# Reading a nanobody interface on a LysR-type domain

A phenylalanine stands out in this binding site, an aromatic ring on a largely helical surface rich in charged side chains. It belongs to the target, an HTH lysR-type domain-containing protein from Clostridiales bacterium, whose sequence here may represent a single domain. The binder is a 112-residue nanobody. All structures and binding effects described here are computed, and none is measured.

Target sequence: MYTKVRVTLRNDDCEHEGHGFGRGIELLLAGVERHGSLNRAAKEMGMAYSKAWRIIKQAEEEFHIELLSRDGPHGSTLTEEGRVLFGRYVEMLHAAEQGALAVFDKYYKDIR

Starting nanobody: EVQLVESGGGLVQAGGSLRLSCVASGITGMYSKEAWYRQPPGNERDWVATIYLFGEHYADSVKGRFTVSRDNAKNTLYLQMNSLEPEDTATYYCWDDLYDIWGQGTLVTVSS

Predicted complex (target, then binder):
């Protein structure tokens, strides 16, 4: 038995649209870092490129930052703002995981 | 099919070092979120370290002695273990969040 946690970062000064910064953005940005290309990141996830682009753009609008910059005709890289936001997201995710683990250990760690 | 295979375990004297490897095979690899866990003999599986796209976190018991790292080109997760203690004796498992899969484990035995 083990726990899994998801966190979504939202900007509450945005209108009621957008999906925030969560699992989908995490995977897309990781794929961009790996491949230097949003298109390749999307393909690896089994996602249409247009959907991947829309997900990124919606998050950029929600947080008023650029997450990706163009790196020539075929590539993308994370912006410095994108790296900072991703780092904060990771810190929040880790804190949530540790909180869940503490409660899990209270009830399940010493029971078989 | 995606599989994780750990290696690098063995017998080492206290104060020694080992480097564990976890190789992913299949259609995708390690680039977002992976972790190391360990199971001491006769005990439950304990969290050791988690690596994200940007950042790593460690259990208090290994902080400063263990380092998690990733080579995305090789689809390989590493755990560098320094200043090993008998209490570090365990089977070490890697875990990947994307596929929610575990490796088979590699045994580390630290003798006094």
């Amino acid at each position: 038995m083990y726990t899994k946690v998801r966190v979504t970062l939202r900007n509450d000064d945005c209108e009621h649209e957008g999906h925030g910064f969560g699992r989908g953005i995490e995977l897309l940005l990781a794929g961009v870092e790996r491949h230097g290309s949003l298109n390749r990141a999307a393909k690896e996830m089994g996602m249409a490129y247009s959907k991947a682009w829309r997900i990124i753009k919606q998050a950029e609008e929600e947080f008023h930052i650029e997450l990706l910059s163009r790196d020539g005709p075929h590539g993308s890289t994370l912006t410095e703002e994108g790296r900072v936001l991703f780092g904060r997201y990771v810190e929040m995710l880790h804190a949530a995981e540790q909180g869940a683990l503490a409660v899990f250990d209270k009830y399940y760690k010493d029971i078989r | 099919e995606v599989q994780l295979v750990e290696s690098g375990g063995g017998l080492v004297q206290a104060g020694g070092s080992l480097r564990l490897s976890c190789v992913a095979s299949g259609i995708t690899g390690m680039y977002s979120k992976e972790a190391w866990y360990r199971q001491p003999p006769g005990n439950e599986r304990d969290w050791v370290a988690t690596i994200y796209l940007f950042g790593e976190h460690y259990a208090d018991s290994v902080k400063g002695r263990f380092t998690v790292s990733r080579d995305n080109a090789k689809n390989t997760l590493y755990l560098q273990m320094n200043s090993l203690e008998p209490e570090d004796t365990a089977t070490y498992y890697c875990w990947d969040d994307l596929y929610d899969i575990w490796g088979q484990g590699t045994l580390v035995t630290v003798s006094s």

Residues are numbered sequentially along each chain, without an antibody numbering scheme. Each design makes one swap in the template, meaning the best nanobody so far, and is compared with it.

## Design 1: F54W

Can F54W, in the binder's CDR2, be regarded as beneficial for engaging the target?

Prediction: No, it is severely detrimental.

F54 nestles among the target's E33, L78, R83 and F86. With tryptophan, no reliable bound arrangement emerges, so there are no new contacts to compare. The double ring may be too large for this space. The template keeps F54.

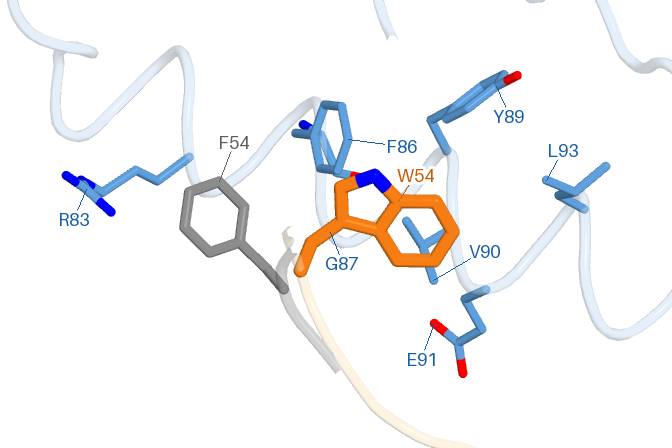
F54W laid onto the earlier design's pose, with the old side chain gray, the new one orange and target residues, including R83, F86 and V90, blue. Each close-up shows one of several predicted models, with close polar atoms joined by dashes; some don't hold up in repeat predictions, and the text doesn't count them.

## Design 2: G55V

How would you classify the effect of G55V, in CDR2, on affinity: enhancing, neutral or detrimental?

Prediction: Enhancing.

Glycine has no lasting contact, whereas valine rests against the target's V90, plausibly burying nonpolar surface. The binder also shifts: its Y52 gains a hydrogen bond to target E26 as its S32 loses one, and its R45 backbone trades target K109 for R112. The benefit may therefore extend beyond the new contact. V55 joins the template.

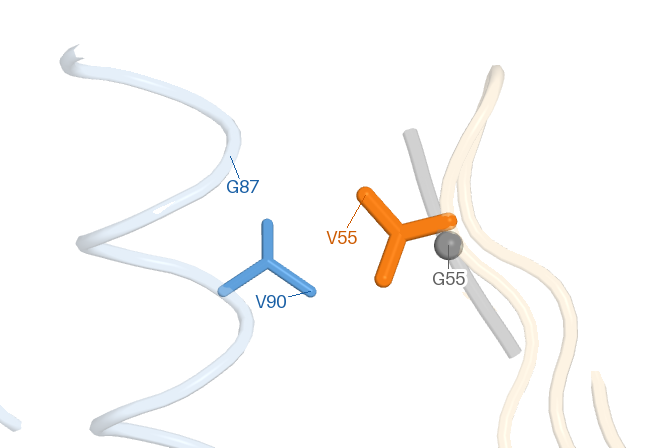
G55V beside the target's G87 and V90.

## Design 3: L98Q

Would L98Q, in CDR3, leave the nanobody binding any differently from the template?

Prediction: No, essentially no differently.

Leucine lies against the target's L27, and the polar glutamine finds no regular partner. Binder D97 loses its salt bridge to target R23 but also escapes the like charge of target E26. The leucine contact seems to count for little, or to be offset. The template is unchanged.

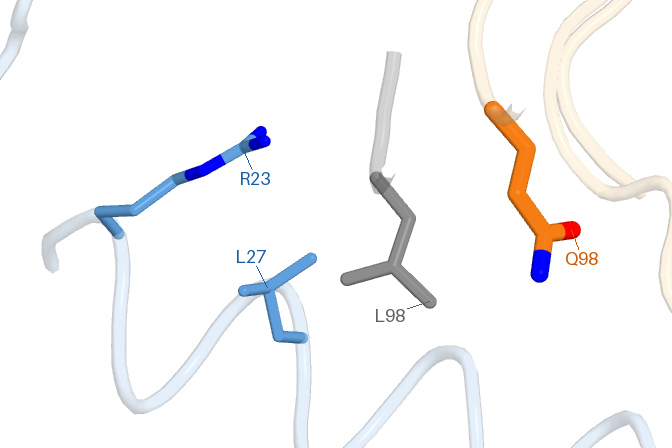
L98Q with the target's R23 and L27.

## Design 4: K33R

A colleague thinks that K33R, in CDR1, makes the nanobody bind more poorly than the template. Is that true?

Prediction: No, it binds much more strongly.

Lysine forms a salt bridge with the target's E97. Arginine keeps it and also presses against target L93, probably helped by its reach and flat, broad tip. Binder F54 gains contact with target E33 and L78, and binder V55 with target F86, although binder H57 leaves target H94. R33 is carried forward.

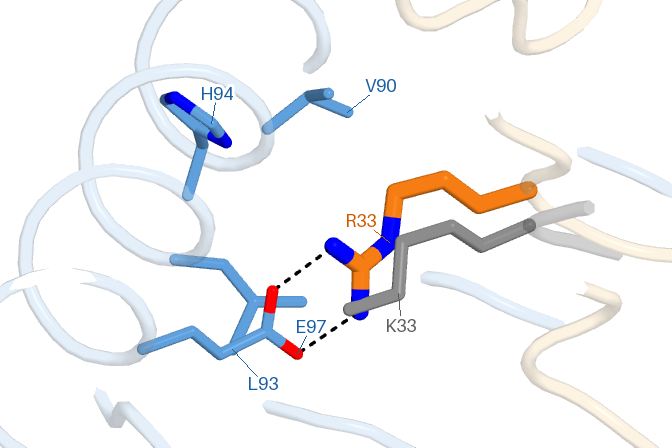
K33R near the target's L93, H94 and E97.

## Design 5: S32L

With S32L, in CDR1, is binding tightened or loosened?

Prediction: Greatly loosened, by the look of it.

Serine has no consistent partner in the template, and leucine reaches the target's L27. However, binder M30 loses that same partner, the backbone hydrogen bond to target R34 passes from binder G29 to Y31, and binder D100 loses its salt bridge to target K4. The added bulk may disturb the loop. S32 stays.

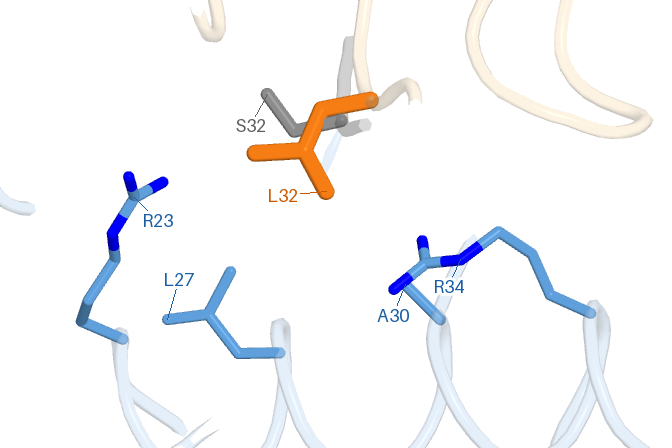
S32L with the target's R23, L27, A30 and R34.

## Design 6: H57W

Does H57W, in CDR2, benefit engagement of the target?

Prediction: No, it is detrimental.

Histidine touches the target's V90 and E91. Tryptophan touches V90 and H94 instead, while binder V55 loses its hold on V90. The larger ring may crowd out a useful neighbor. The template retains H57.

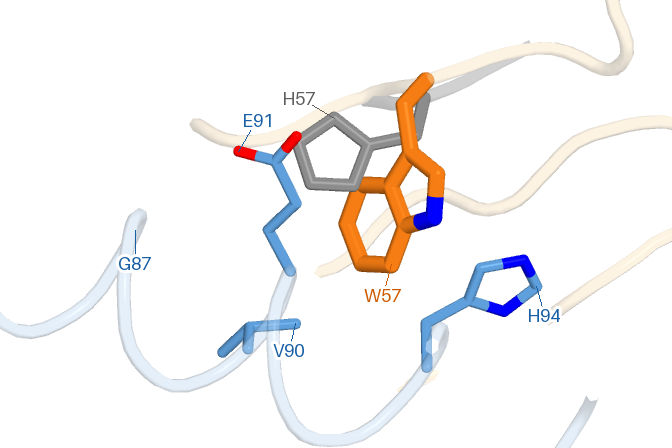
H57W beside the target's V90, E91 and H94.

## Design 7: Y52V

Is the effect of Y52V, in CDR2, on affinity enhancing, neutral or detrimental?

Prediction: Strongly detrimental.

Tyrosine hydrogen-bonds to the target's E26 and lies against E26, A30, F86 and V90. Valine keeps only F86 and V90. Binder F54 also loses target E33 and L78, and new contacts elsewhere do not appear to compensate. Part of the cost may lie in how this branched residue seats the rest of CDR2. Y52 remains.

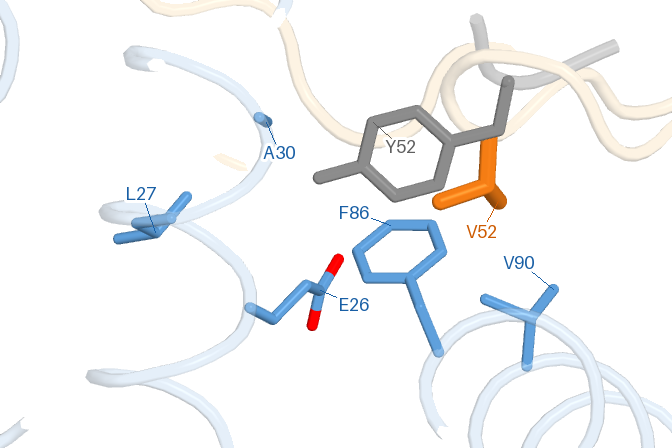
Y52V among the target's E26, A30, F86 and V90.

## Design 8: Y52P

Would Y52P, at the same CDR2 position, make the nanobody bind any differently?

Prediction: Yes, far more weakly.

Tyrosine's links to the target's E26, A30, F86 and V90 give way to a complex that cannot be modelled with confidence. Proline restricts the backbone and lacks an amide hydrogen, so it may distort the start of the loop. The swap is dropped.

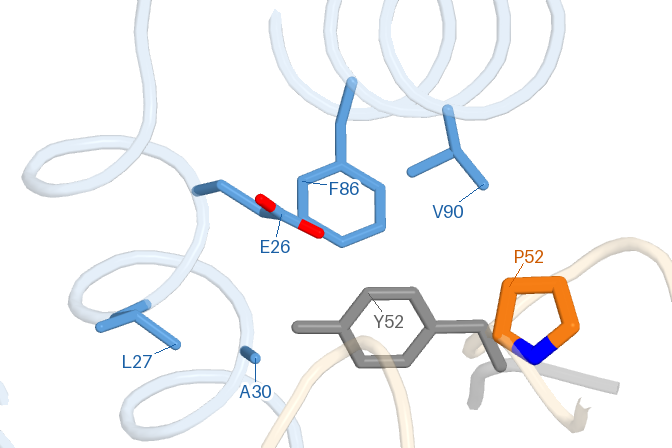
Y52P with the target's E26, A30, F86 and V90.

## Design 9: H57L

Your colleague expects H57L, in CDR2, to bind more poorly than the template. Do you agree?

Prediction: No, it binds more strongly.

Histidine's contacts with the target's V90 and E91 become leucine's contacts with E91 and H94. Tryptophan also reaches H94, so that contact alone cannot explain the gain. A flexible, medium-sized nonpolar side chain probably fits this stretch of helix better than a rigid ring. L57 enters the template.

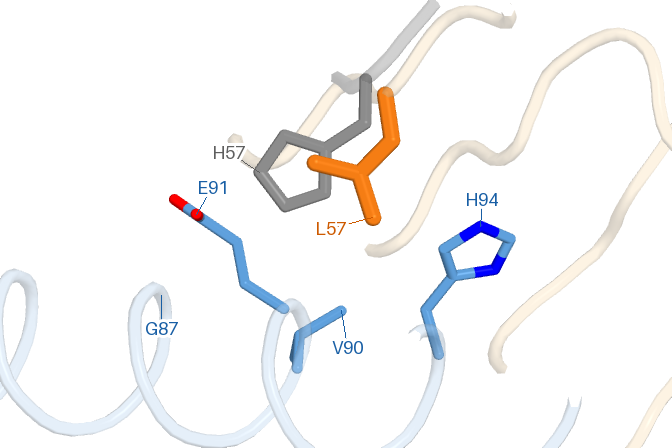
H57L near the target's V90, E91 and H94.

## Design 10: L57Y

Does L57Y, in CDR2, tighten or loosen binding?

Prediction: It appears to loosen it.

Leucine sits against the target's E91 and H94, while tyrosine takes V90 and H94, just as tryptophan does. Both large aromatics give up E91, which suggests that they lie less well on this helix. The template keeps L57.

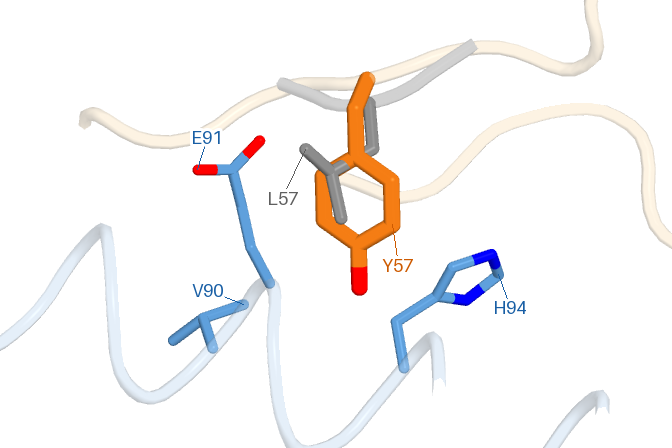
L57Y beside the target's V90, E91 and H94.

## Design 11: Y31N

Can Y31N, in CDR1, be counted as beneficial for engaging the target?

Prediction: No, it is inconsequential.

Tyrosine leans on the target's R34. The smaller, polar asparagine does so too and adds target A30, so an aromatic ring seems unnecessary here. With no clear gain, Y31 stays.

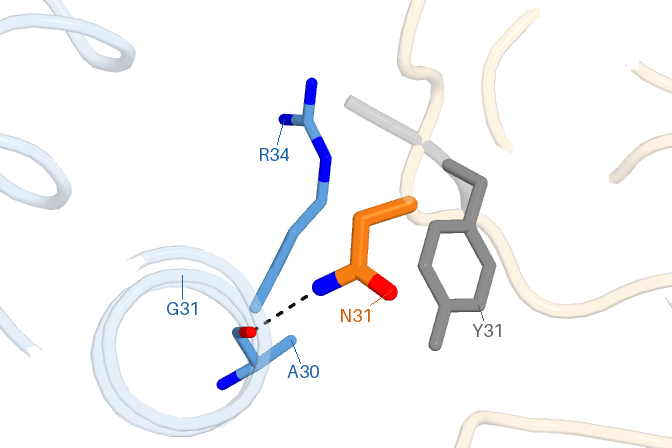
Y31N with the target's A30, G31 and R34.

## Design 12: L53V

Would you class L53V, in CDR2, as enhancing, neutral or detrimental for affinity?

Prediction: Neutral.

Leucine and valine both contact the target's A30, E33 and F86. The shorter nonpolar side chain apparently covers this patch well enough. L53 remains in the template.

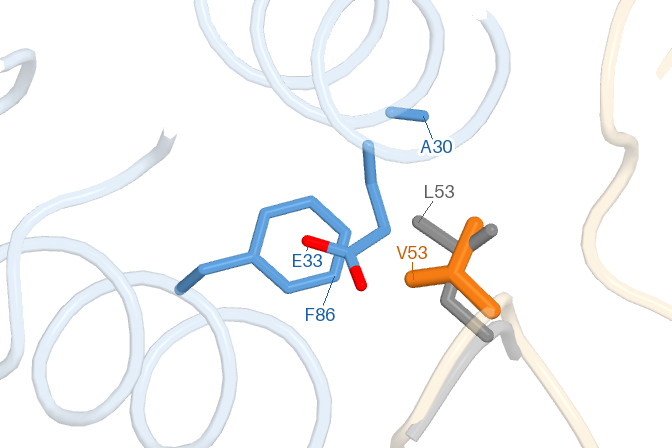
L53V against the target's A30, E33 and F86.

## Design 13: G29A

Would G29A, in CDR1, change how strongly the nanobody binds?

Prediction: No, hardly at all.

Glycine's backbone hydrogen-bonds to the target's R34. Alanine makes no persistent contact, and binder M30 lets go of target E44. Neither interaction seems essential. The swap is not kept.

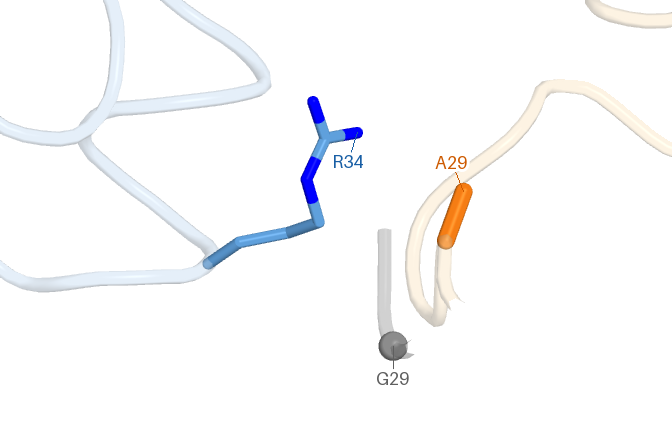
G29A near the target's R34.

## Design 14: G29E

Is your colleague justified in thinking that G29E, in CDR1, binds more poorly than the template?

Prediction: No, binding is comparable.

The backbone bond to the target's R34 disappears, and glutamate settles against target E44, bringing like charges together. The backbone of binder R45 gains a hydrogen bond to target R112. These effects may cancel, or this position may simply matter little. G29 stays.

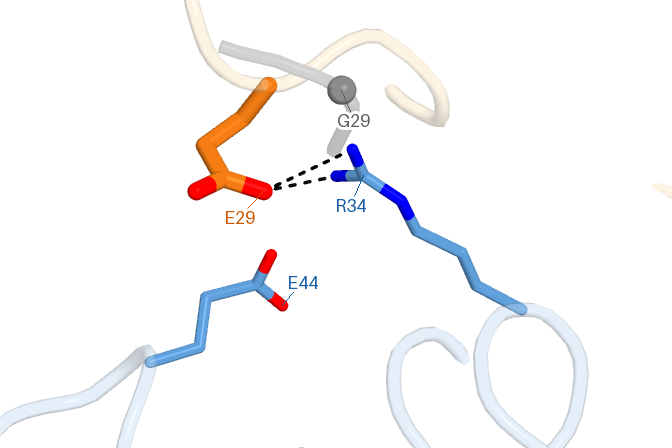
G29E with the target's R34 and E44.

## Design 15: Y52D

With Y52D, in CDR2, does binding become tighter or looser?

Prediction: Seemingly neither.

Aspartate keeps the target's F86 and V90, loses A30, and replaces tyrosine's hydrogen bond to E26 with a nearby like charge. Binder F54 loses target E33. Gains elsewhere may compensate: the binder's Y31 backbone bonds to target R34, its D97 pairs with K4, and its L98 meets L27. Still, the contacts do not fully explain why aspartate is tolerated when valine is not. The template retains Y52.

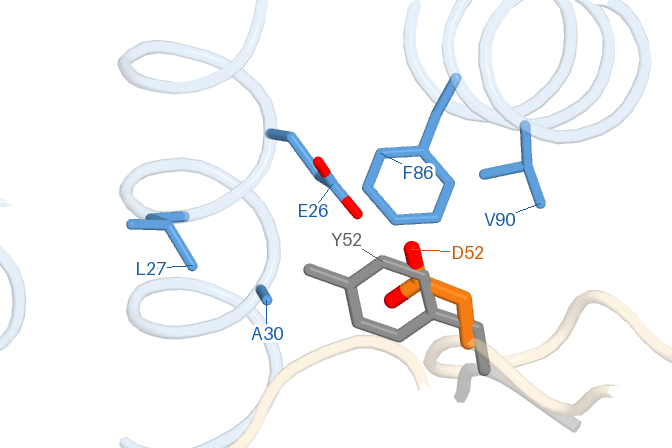
Y52D among the target's E26, A30, F86 and V90.

## Design 16: L57S

Can L57S, in CDR2, be regarded as helping the nanobody engage the target?

Prediction: No, it is highly detrimental.

Leucine's contacts with the target's E91 and H94 vanish, and serine forms no stable replacement. It is probably too short and polar to cover the helix. Together with the aromatic swaps, this points to a preference for intermediate size. L57 stays.

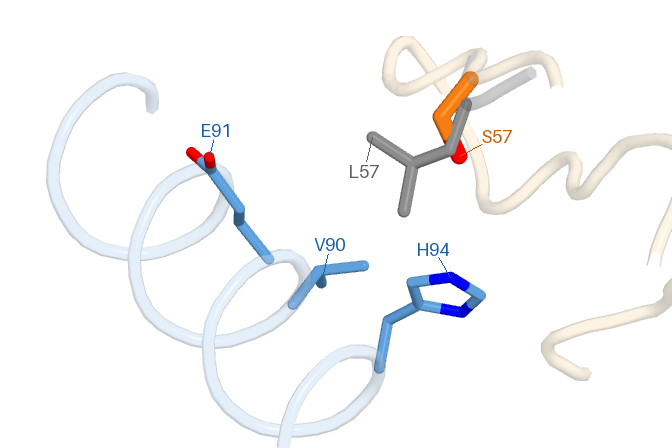
L57S with the target's V90, E91 and H94.

## Design 17: Y52K

Where does Y52K, in CDR2, fall in its effect on affinity: enhancing, neutral or detrimental?

Prediction: Detrimental.

Lysine turns tyrosine's hydrogen bond with the target's E26 into a salt bridge and keeps F86 and V90, but loses A30. In CDR1, binder G29 loses its bond to target R34, and binder M30 moves from target E44 to R34. Burying a charge can cost more than pairing it returns, but aspartate is tolerated here, so charge alone does not explain the result. Y52 is kept.

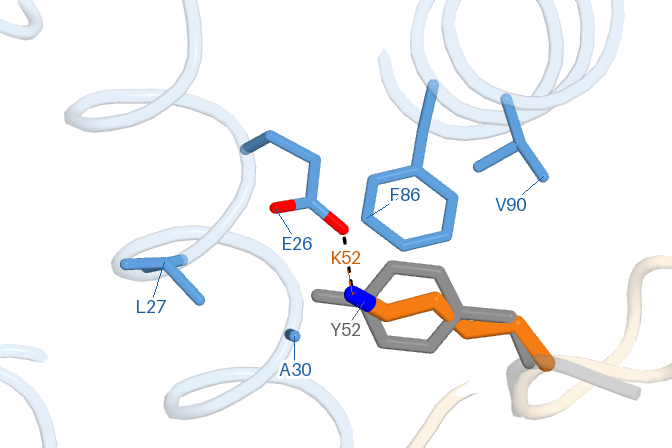
Y52K near the target's E26, A30, F86 and V90.

## Design 18: L98Q

Would L98Q, in CDR3, now that the template carries R33 and L57, leave the nanobody binding any differently?

Prediction: No, about the same.

Leucine now only grazes the target's R23, and glutamine again has no lasting partner. Binder G29 and M30 lose target R34 and E44, respectively, as they do with G29A. Position 98 appears to contribute little in either template, and the swap is not adopted.

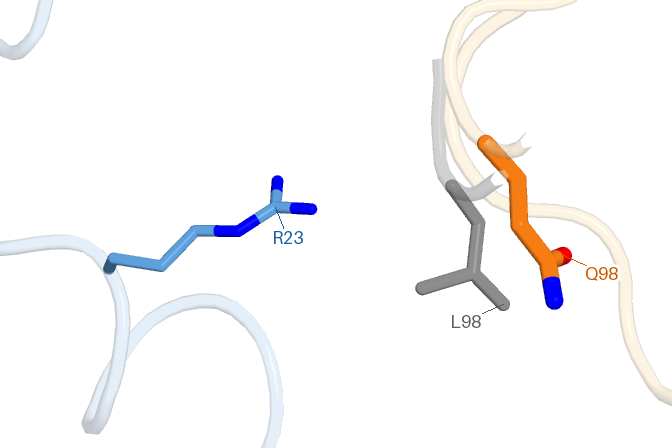
L98Q beside the target's R23.

## The resulting nanobody

The best design overall is design 9, which carries G55V, K33R and H57L. It is predicted to bind far better than the starting nanobody, and its interface is modelled with confidence.

Final sequence: EVQLVESGGGLVQAGGSLRLSCVASGITGMYSREAWYRQPPGNERDWVATIYLFVELYADSVKGRFTVSRDNAKNTLYLQMNSLEPEDTATYYCWDDLYDIWGQGTLVTVSS

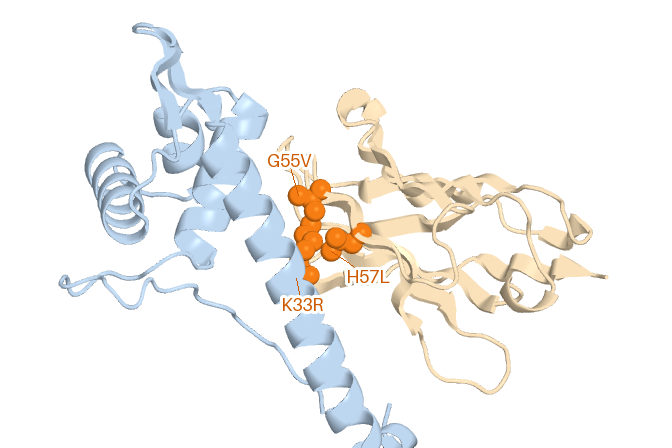
The whole final complex, with the target pale blue, the binder pale orange and the side chains that differ from the start as orange spheres.

## What this target wants from a binder

The predictions favor a CDR2 that fits closely over the target helix bearing F86, V90, E91 and H94. In the binder, that means phenylalanine at 54, valine at 55 and a medium-sized nonpolar residue, leucine, at 57. Either leucine or valine serves at 53. Tyrosine at 52 links this patch to target E26, and only aspartate matches it among the replacements tried. In CDR1, arginine is favored at 33, where it pairs with target E97 and covers L93.

Binder positions 29, 31 and 98 tolerate the swaps tried. Binder Y37, E44, W47 and D97 meet target Q98, K109, H94 and R23, respectively, but their importance is untested.

The predictions argue against tryptophan at binder position 54, large aromatics or serine at 57, leucine at 32, and valine, proline or lysine at 52. A new hydrophobic contact or salt bridge is not enough by itself: this target appears to favor side chains that fit the available space and leave their neighbors well seated.